The target is a Rap1a immunity protein domain-containing protein from Bosea sp. 124.

Target sequence: MSVFRANTIALYLPLYFLGALVIANDVSAQTLTAGVVMEKMEAGDRYTYVAGIVEGLAHARFVKDNKDTQGRACIYTWFYDDKATLPKIYAAFEKYPGTLPGAVVGALAATKCGV

Starting nanobody, numbered sequentially rather than by an antibody scheme: QVQLVESGGGLVQAGGSLRLSCAVSGRITSRDSMGWFRQAPGKEREFVATILGRTGPELYADSVKGRFTISRDTAKNMVFLQMNSLKIEDTALYYCAVRKFFYGPGYRSESRYNYWGQGTQVTVSS

Structure prediction before any mutation:
Amino acid sequence: MSVFRANTIALYLPLYFLGALVIANDVSAQTLTAGVVMEKMEAGDRYTYVAGIVEGLAHARFVKDNKDTQGRACIYTWFYDDKATLPKIYAAFEKYPGTLPGAVVGALAATKCGV
Amino acid sequence: QVQLVESGGGLVQAGGSLRLSCAVSGRITSRDSMGWFRQAPGKEREFVATILGRTGPELYADSVKGRFTISRDTAKNMVFLQMNSLKIEDTALYYCAVRKFFYGPGYRSESRYNYWGQGTQVTVSS
């Protein structure tokens, strides 16, 4: 028990602590991971979610490029005009299910369009 | 602006098939979604099918899954609805619609669609 900072919280609290010892360690990694996106989202919501990530990446690239449009246009063409891209993103989500979806999409966009 | 003209409606026997076409004119980008809605007499207009953007999935109302297929011809700027195994309850005025600025969910909600055709009547007889 403890850790004395919060204290044993009393002897009755140690009984509560034994029953509640899982509290801090059970803070769920219910982060919306790539695996959760594939398992829990239906096709329309999944596409919409990924498209939102792409819009954010494209805008961030536009800002980073001092409002030059070439990088943003590359990201838009890569996602919206290439029918192979979405299956590649979904395959990557399945291959790396514990990762953040933004990191996966961002890495794939960078592979195609640089940084 | 965008203009939409539906065609291909008509009278068809239950169990039959019909193909609707929608000619789309004006500026459409790969981020825009195209869809079909229908309205039976005395009912609210309801979602039938959509294609999310150029490369996104085709999605269907539960009542038409497996019987209807949405497709598009990008070169001709056309959208189609192939309707198979038609039922009397498919009788409705069918509208083609375009959703500009594809943001977020709501692809089933008619309020999210910016442009509408005049509709084409489909009547299924027994």

Every structure and every effect on binding described here is a computer prediction, not a measurement.

## Candidate 1: R54K

The starting nanobody is our first reference, the design to beat. R54K replaces its Arg54, a CDR2 residue that forms a salt bridge with the target's Asp81.

Per the model, R54K probably boosts affinity, and it becomes the reference. Lys54 keeps the salt bridge, and the binder's Phe101 gains contact with target Glu55. Lysine evidently supplies the needed charge, though why it does better is unclear.

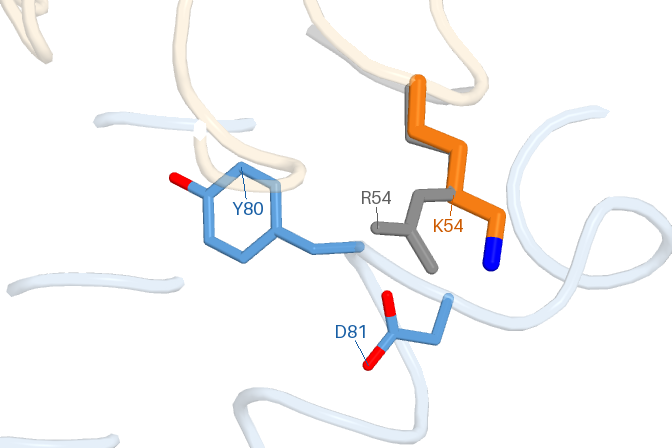
R54K, with the old side chain in gray, the new one in orange, and target Tyr80 and Asp81 in blue. Throughout, dashed lines are the polar contacts of just the one model drawn; some don't hold up in repeat predictions, and the text doesn't count them.

## Candidate 2: L52I/Y107W/N114S

Leu52 in CDR2 rests against target Gly44 and Tyr47. In CDR3, Tyr107 touches target Gly44 and hydrogen-bonds to Glu42, while the binder's Asn114 has no steady partner on the target.

With L52I/Y107W/N114S, the binder is predicted to bind more avidly, and all three replacements join the reference. Ile52 keeps the Tyr47 contact, Trp107 covers target Gly44 and Tyr47 and hydrogen-bonds to Thr48, and Ser114 stays unengaged. The binder's Lys54 also gains a bond to the Asp81 backbone, and its Pro57 reaches target Ala43. The broad indole plausibly suits the surface left open by a helical glycine, but this candidate cannot apportion the credit.

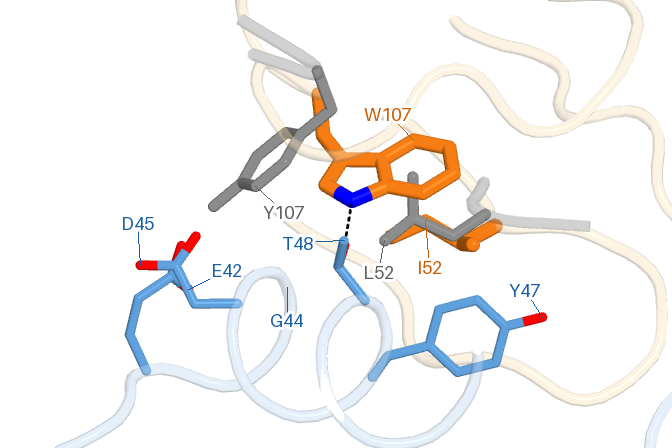
Y107W and L52I beside target Glu42, Gly44, Asp45, Tyr47 and Thr48.

## Candidate 3: G56I

G56I adds a branched side chain to CDR2, where Gly56 only grazes target Tyr47 and Leu86.

Predicted binding is far weaker than that of the reference, and the model cannot place the nanobody reliably. Isoleucine may not fit, or the loop may need a backbone shape that only glycine adopts easily.

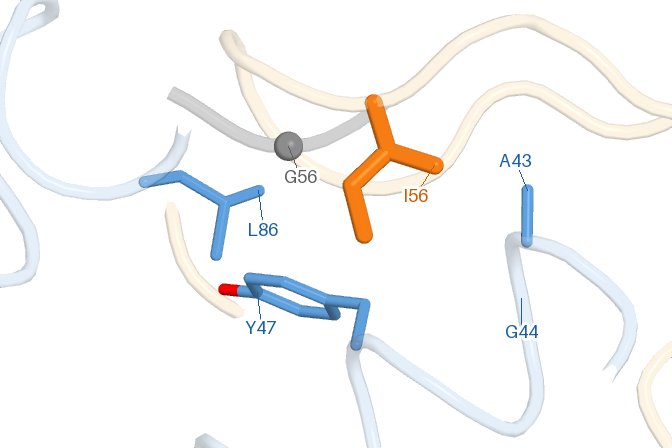
G56I near target Ala43, Gly44, Tyr47 and Leu86.

## Candidate 4: I52L/K54R/W107Y

These replacements restore three starting residues. In the reference, Ile52 touches target Tyr47, Lys54 engages target Asp81, and Trp107 spans target Gly44, Tyr47 and Thr48.

In this variant, the binder's modelled hold is weaker, so the reference stands. Leu52 regains Gly44 and Arg54 keeps the bond to the Asp81 backbone, while Tyr107 returns to target Glu42 and gives up Tyr47 and Thr48. Only N114S remains of the earlier changes, so it seems unable to deliver their gains alone.

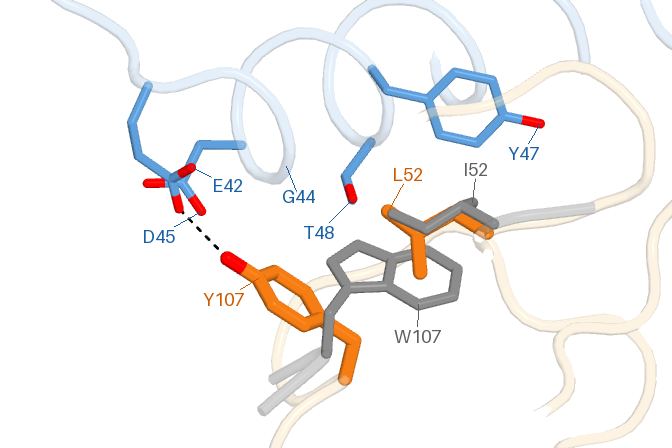
W107Y and I52L with target Glu42, Gly44, Asp45, Tyr47 and Thr48.

## Candidate 5: R108K

R108K swaps one positive side chain for another in CDR3, where Arg108 just brushes target Glu42.

Per the model, R108K probably leaves affinity about the same, and it is not kept. Lys108 makes no lasting contact with the target, which suggests that the arginine's glancing touch contributes little.

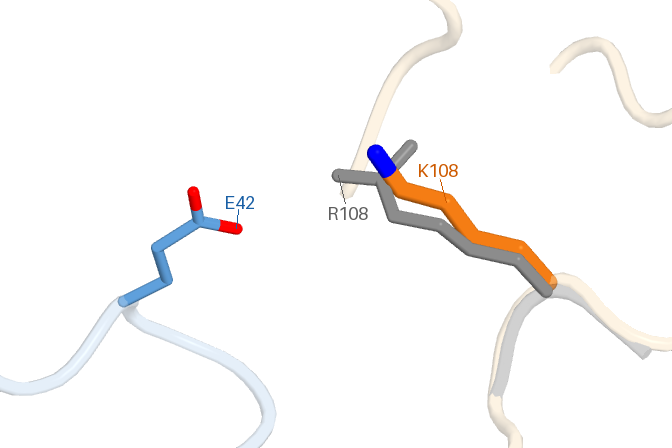
R108K next to target Glu42.

## Candidate 6: F102W

F102W enlarges the aromatic ring of Phe102, a CDR3 residue with no consistent target contact.

With F102W, the binder is expected to bind much as before, and the reference keeps phenylalanine. Trp102 finds no steady partner either. Extra aromatic surface presumably helps only when it has something to lie against.

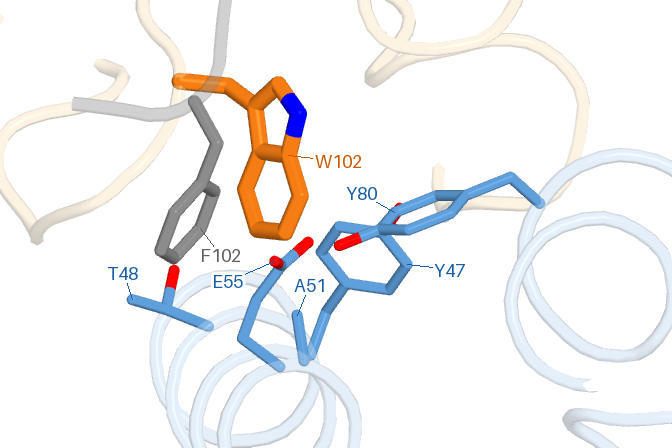
F102W shown with target Tyr47, Thr48, Ala51, Glu55 and Tyr80.

## Candidate 7: I52W

I52W puts a large ring where the binder's Ile52 leans on target Tyr47.

Computed binding falls far below that of the reference. Trp52 still touches Tyr47, but the binder's Lys54 loses its grip on target Asp81, and its Thr55 trades a bond to the target's Phe79 backbone for one to that of Tyr80. Trp107 gains a bond to target Asp45. The added bulk likely pushes CDR2 out of its seat, at a cost the new bonds do not repay.

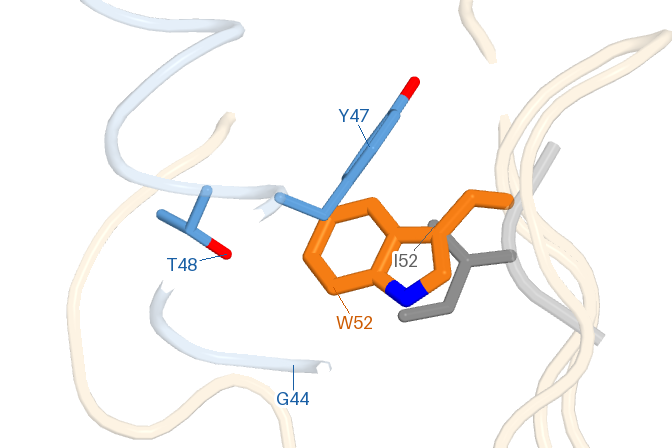
I52W beside target Gly44, Tyr47 and Thr48.

## Candidate 8: S30T/L59Y/R108Y

Each binding loop takes one replacement. Ser30 in CDR1 hydrogen-bonds to target Asp81, Leu59 in CDR2 sits on target Ala43 and Gly44, and Arg108 in CDR3 skims target Glu42.

In this variant, the predicted hold is much weaker, and no trustworthy binding arrangement emerges. Tyrosine may be too large for Leu59's place against the helix, although either of the other replacements could share the blame.

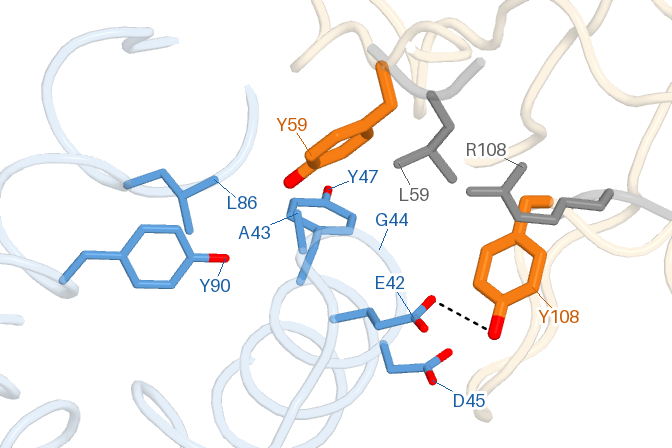
L59Y and R108Y with target Glu42, Ala43, Gly44, Asp45, Tyr47, Leu86 and Tyr90.

## Candidate 9: T55I/F102R/W107Y

Thr55 in CDR2 hydrogen-bonds to the target's Phe79 backbone and nestles against Tyr80 through Lys83. The binder's Phe102 has no steady contact, and its Trp107 engages target Gly44, Tyr47 and Thr48.

Per the model, T55I/F102R/W107Y probably lowers affinity sharply. Ile55 touches target Tyr47, Phe79, Tyr80, Lys83 and Leu86 but has no hydroxyl for the backbone bond. Tyr107 hardly reaches Tyr47 and Thr48, and Arg102 stays unengaged. Losing both the threonine's bond and the indole's packing could explain the drop, but their shares cannot be separated.

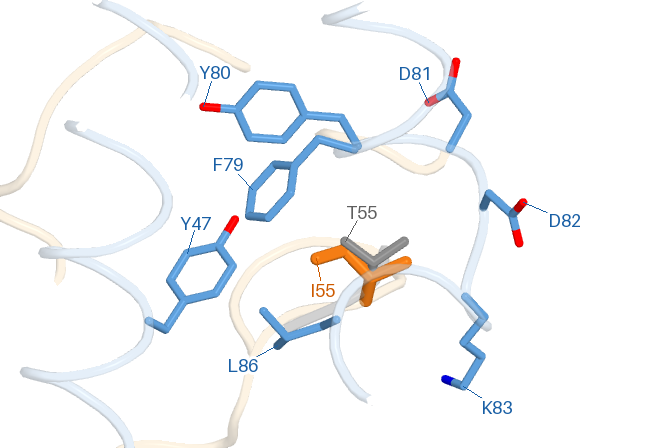
T55I among target Tyr47, Phe79, Tyr80, Asp81, Asp82, Lys83 and Leu86.

## Candidate 10: P57L

P57L replaces the CDR2 proline that lies against target Ala43 and Tyr47.

With P57L, the binder is predicted to bind far less avidly, and its position on the target becomes uncertain. Leucine is also nonpolar, so what goes missing is probably proline's compact shape or its restraint on the loop backbone.

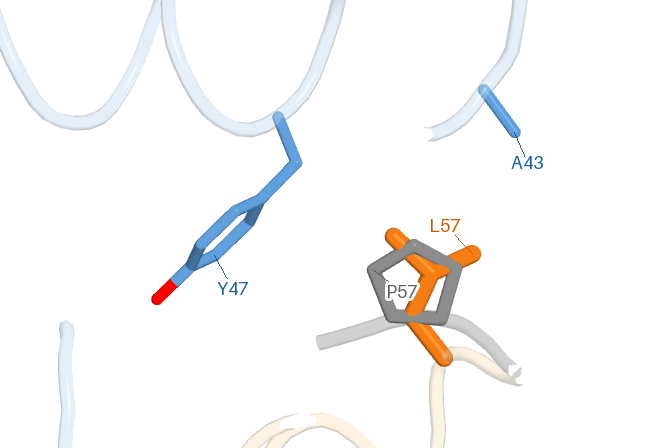
P57L beside target Ala43 and Tyr47.

## Candidate 11: K54G/T55M/W107Y

The binder's Lys54 touches target Asp81 and bonds to its backbone. Thr55 holds the target stretch from Phe79 to Lys83, and Trp107 lies on target Gly44, Tyr47 and Thr48.

Modelled binding for K54G/T55M/W107Y is far weaker than that of the reference, with no dependable complex to inspect. Like candidate 9, it removes both Thr55 and Trp107, a possible common cause, but the effect of each replacement is unresolved.

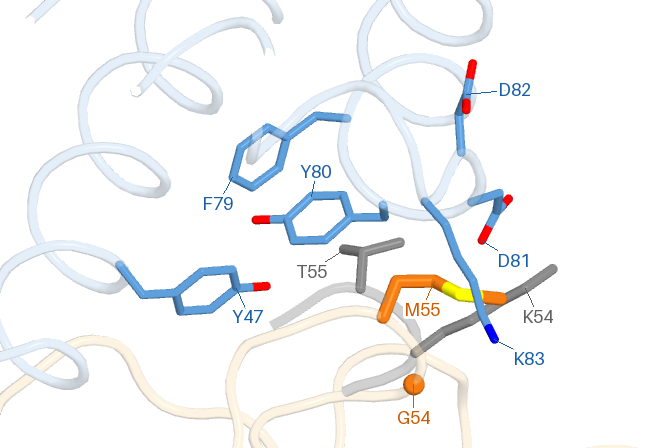
T55M and K54G with target Tyr47, Phe79, Tyr80, Asp81, Asp82 and Lys83.

## Candidate 12: R31H

R31H alters CDR1, where Arg31 forms a salt bridge with target Glu55 and lies along Tyr76 and Tyr80.

In the R31H variant, the computed hold is much weaker. His31 keeps Tyr80 and hydrogen-bonds to target Asp81 but loses Glu55 and Tyr76. The binder's Ser30 and Lys54 lose their earlier hydrogen bonds to Asp81, although Lys54 gains a salt bridge there and Tyr103 reaches target Ala51. Histidine, shorter and mostly neutral, is likely a poor substitute on this acidic patch.

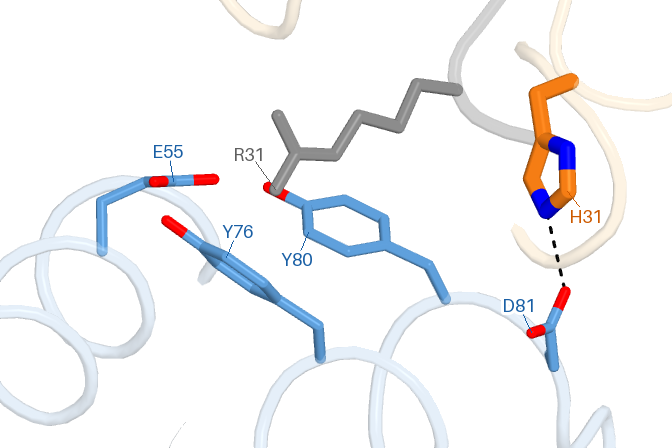
R31H near target Glu55, Tyr76, Tyr80 and Asp81.

## Candidate 13: K54G

K54G now comes alone, removing the side chain of the CDR2 lysine that engages target Asp81.

Per the model, K54G probably boosts affinity, and it becomes the reference. Gly54 merely brushes target Lys83, but other contacts reorganize. The binder's Arg31 leaves target Glu55 and Tyr76 for a salt bridge with Asp81, which loses its bond to binder Ser30. Thr55 gains a bond to the target's Tyr80 backbone, and Tyr103 in CDR3 meets target Ala51.

Removing the lysine may free Asp81 for Arg31 and let CDR2 settle. That would fit the trend from arginine to lysine to glycine, with less bulk faring better each time. It also suggests that candidate 11 suffers from its other replacements or from the combination.

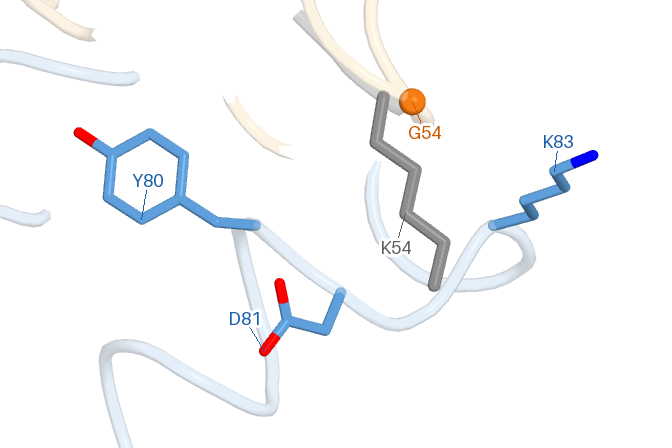
K54G beside target Tyr80, Asp81 and Lys83.

## Candidate 14: R31M

R31M puts a long, uncharged side chain in place of the binder's Arg31, which now pairs with target Asp81 and rests on Tyr80.

With R31M, the binder is expected to bind far less avidly, and the model finds no convincing placement. Together with the histidine result, this suggests that position 31 needs positive charge as well as reach.

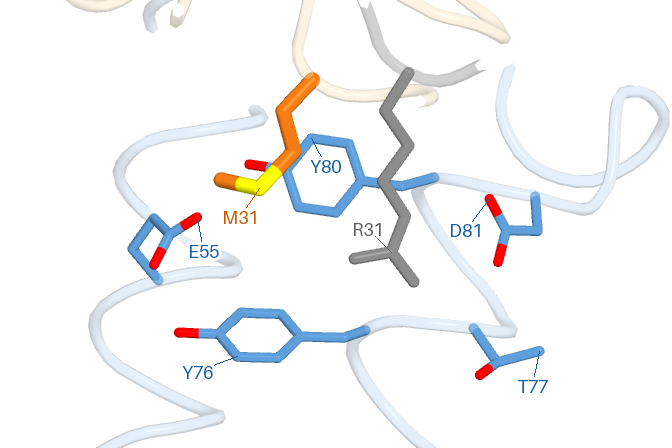
R31M with target Glu55, Tyr76, Thr77, Tyr80 and Asp81.

## Candidate 15: W107I

W107I replaces the CDR3 indole that covers target Gly44 and Tyr47 and hydrogen-bonds to Thr48.

Predicted binding is far weaker than that of the reference, and the complex is too uncertain to yield contacts. Hydrophobicity alone appears insufficient here, since isoleucine offers neither a flat face nor a side-chain hydrogen bond donor.

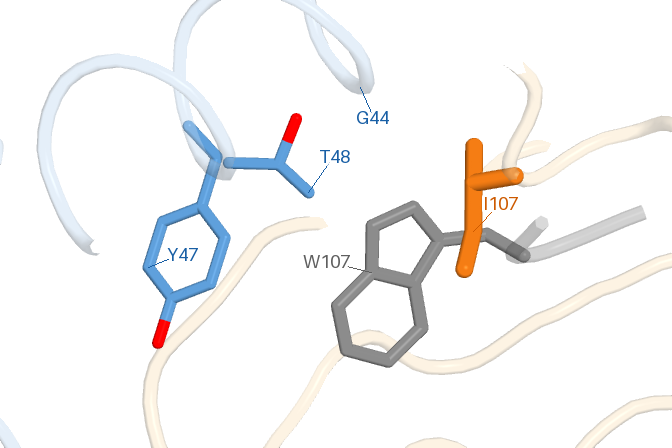
W107I beside target Gly44, Tyr47 and Thr48.

## Candidate 16: I52L

I52L restores the starting leucine by itself, where the binder's Ile52 contacts target Tyr47.

In the I52L variant, the modelled hold is much weaker. Leu52 touches target Gly44 and Tyr47, the binder's Gly53 backbone bonds to Tyr47, and Trp107 adds contacts with target Glu42 and Asp45. However, the binder's Thr55 loses its bond to the target's Tyr80 backbone and its packing against Asp81 and Asp82. Isoleucine, which branches close to the backbone, may position CDR2 in a way that neither leucine nor tryptophan does.

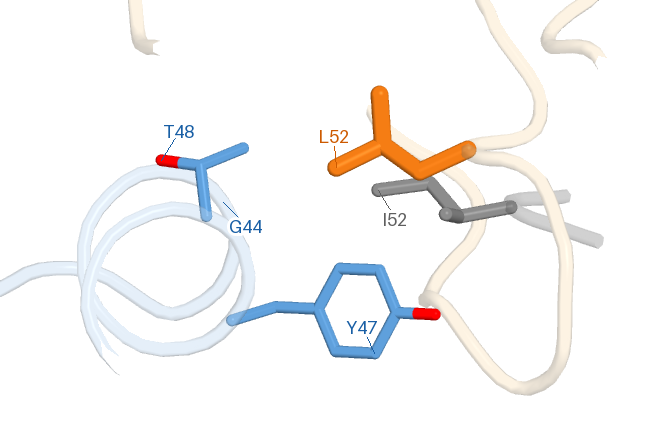
I52L next to target Gly44, Tyr47 and Thr48.

## Candidate 17: G56I/P105H/W107T

The binder's Gly56 lightly touches target Tyr47 and Leu86. In CDR3, Pro105 sits against target Thr48, and Trp107 engages that residue along with Gly44 and Tyr47.

Per the model, G56I/P105H/W107T probably lowers affinity a great deal, leaving no reliable picture of the complex. G56I and the loss of Trp107 are each costly in earlier candidates, so this result says little about P105H itself.

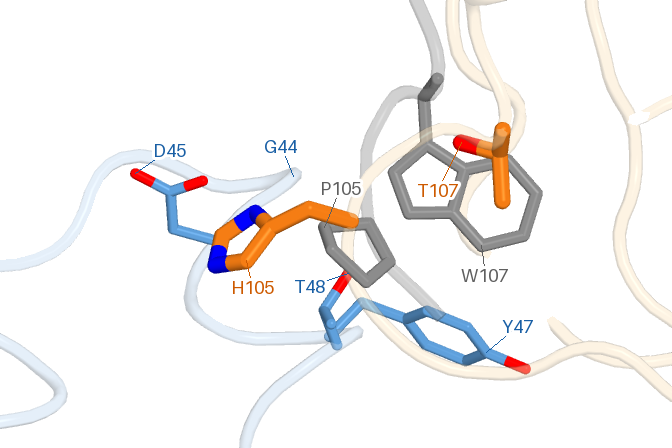
W107T and P105H with target Gly44, Asp45, Tyr47 and Thr48.

## What the target wants

The best design is candidate 13, which carries L52I/R54G/Y107W/N114S relative to the start. It is predicted to bind far better than the starting nanobody, through a confidently modelled interface.

Final sequence: QVQLVESGGGLVQAGGSLRLSCAVSGRITSRDSMGWFRQAPGKEREFVATIIGGTGPELYADSVKGRFTISRDTAKNMVFLQMNSLKIEDTALYYCAVRKFFYGPGWRSESRYSYWGQGTQVTVSS

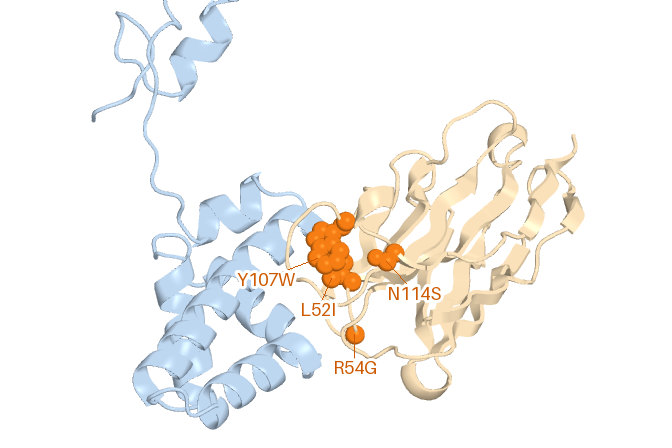
The final complex, with the target in pale blue, the binder in pale orange, and side chains that differ from the start as orange spheres.

The predictions favor a binder that grips two neighboring patches. The first is the target helix from Ala43 to Glu55, which takes closely fitted, mostly nonpolar side chains. The binder does best with tryptophan at 107 to cover Gly44 and Tyr47 and bond to Thr48, isoleucine at 52 against Tyr47, and proline at 57 against Ala43 and Tyr47. Its Leu59, Tyr103 and Pro105 extend this surface, though none is tested alone.

The second patch is the target's helix end and loop from Phe79 to Lys83. Here the predictions favor arginine at binder position 31, lying on Tyr80 and pairing with Asp81, and glycine at 54 over a long, charged side chain. The binder's Phe101 also meets Tyr80. Its small, polar Thr55 bonds to the target backbone and looks worth keeping, although it is only replaced in combinations.

The predictions argue against added bulk at binder positions 52, 56 and 57, leucine at 52, loss of charge at 31, and smaller side chains at 107. Conservative replacements at 102 and 108, which have little or no contact with the target, offer no predicted gain.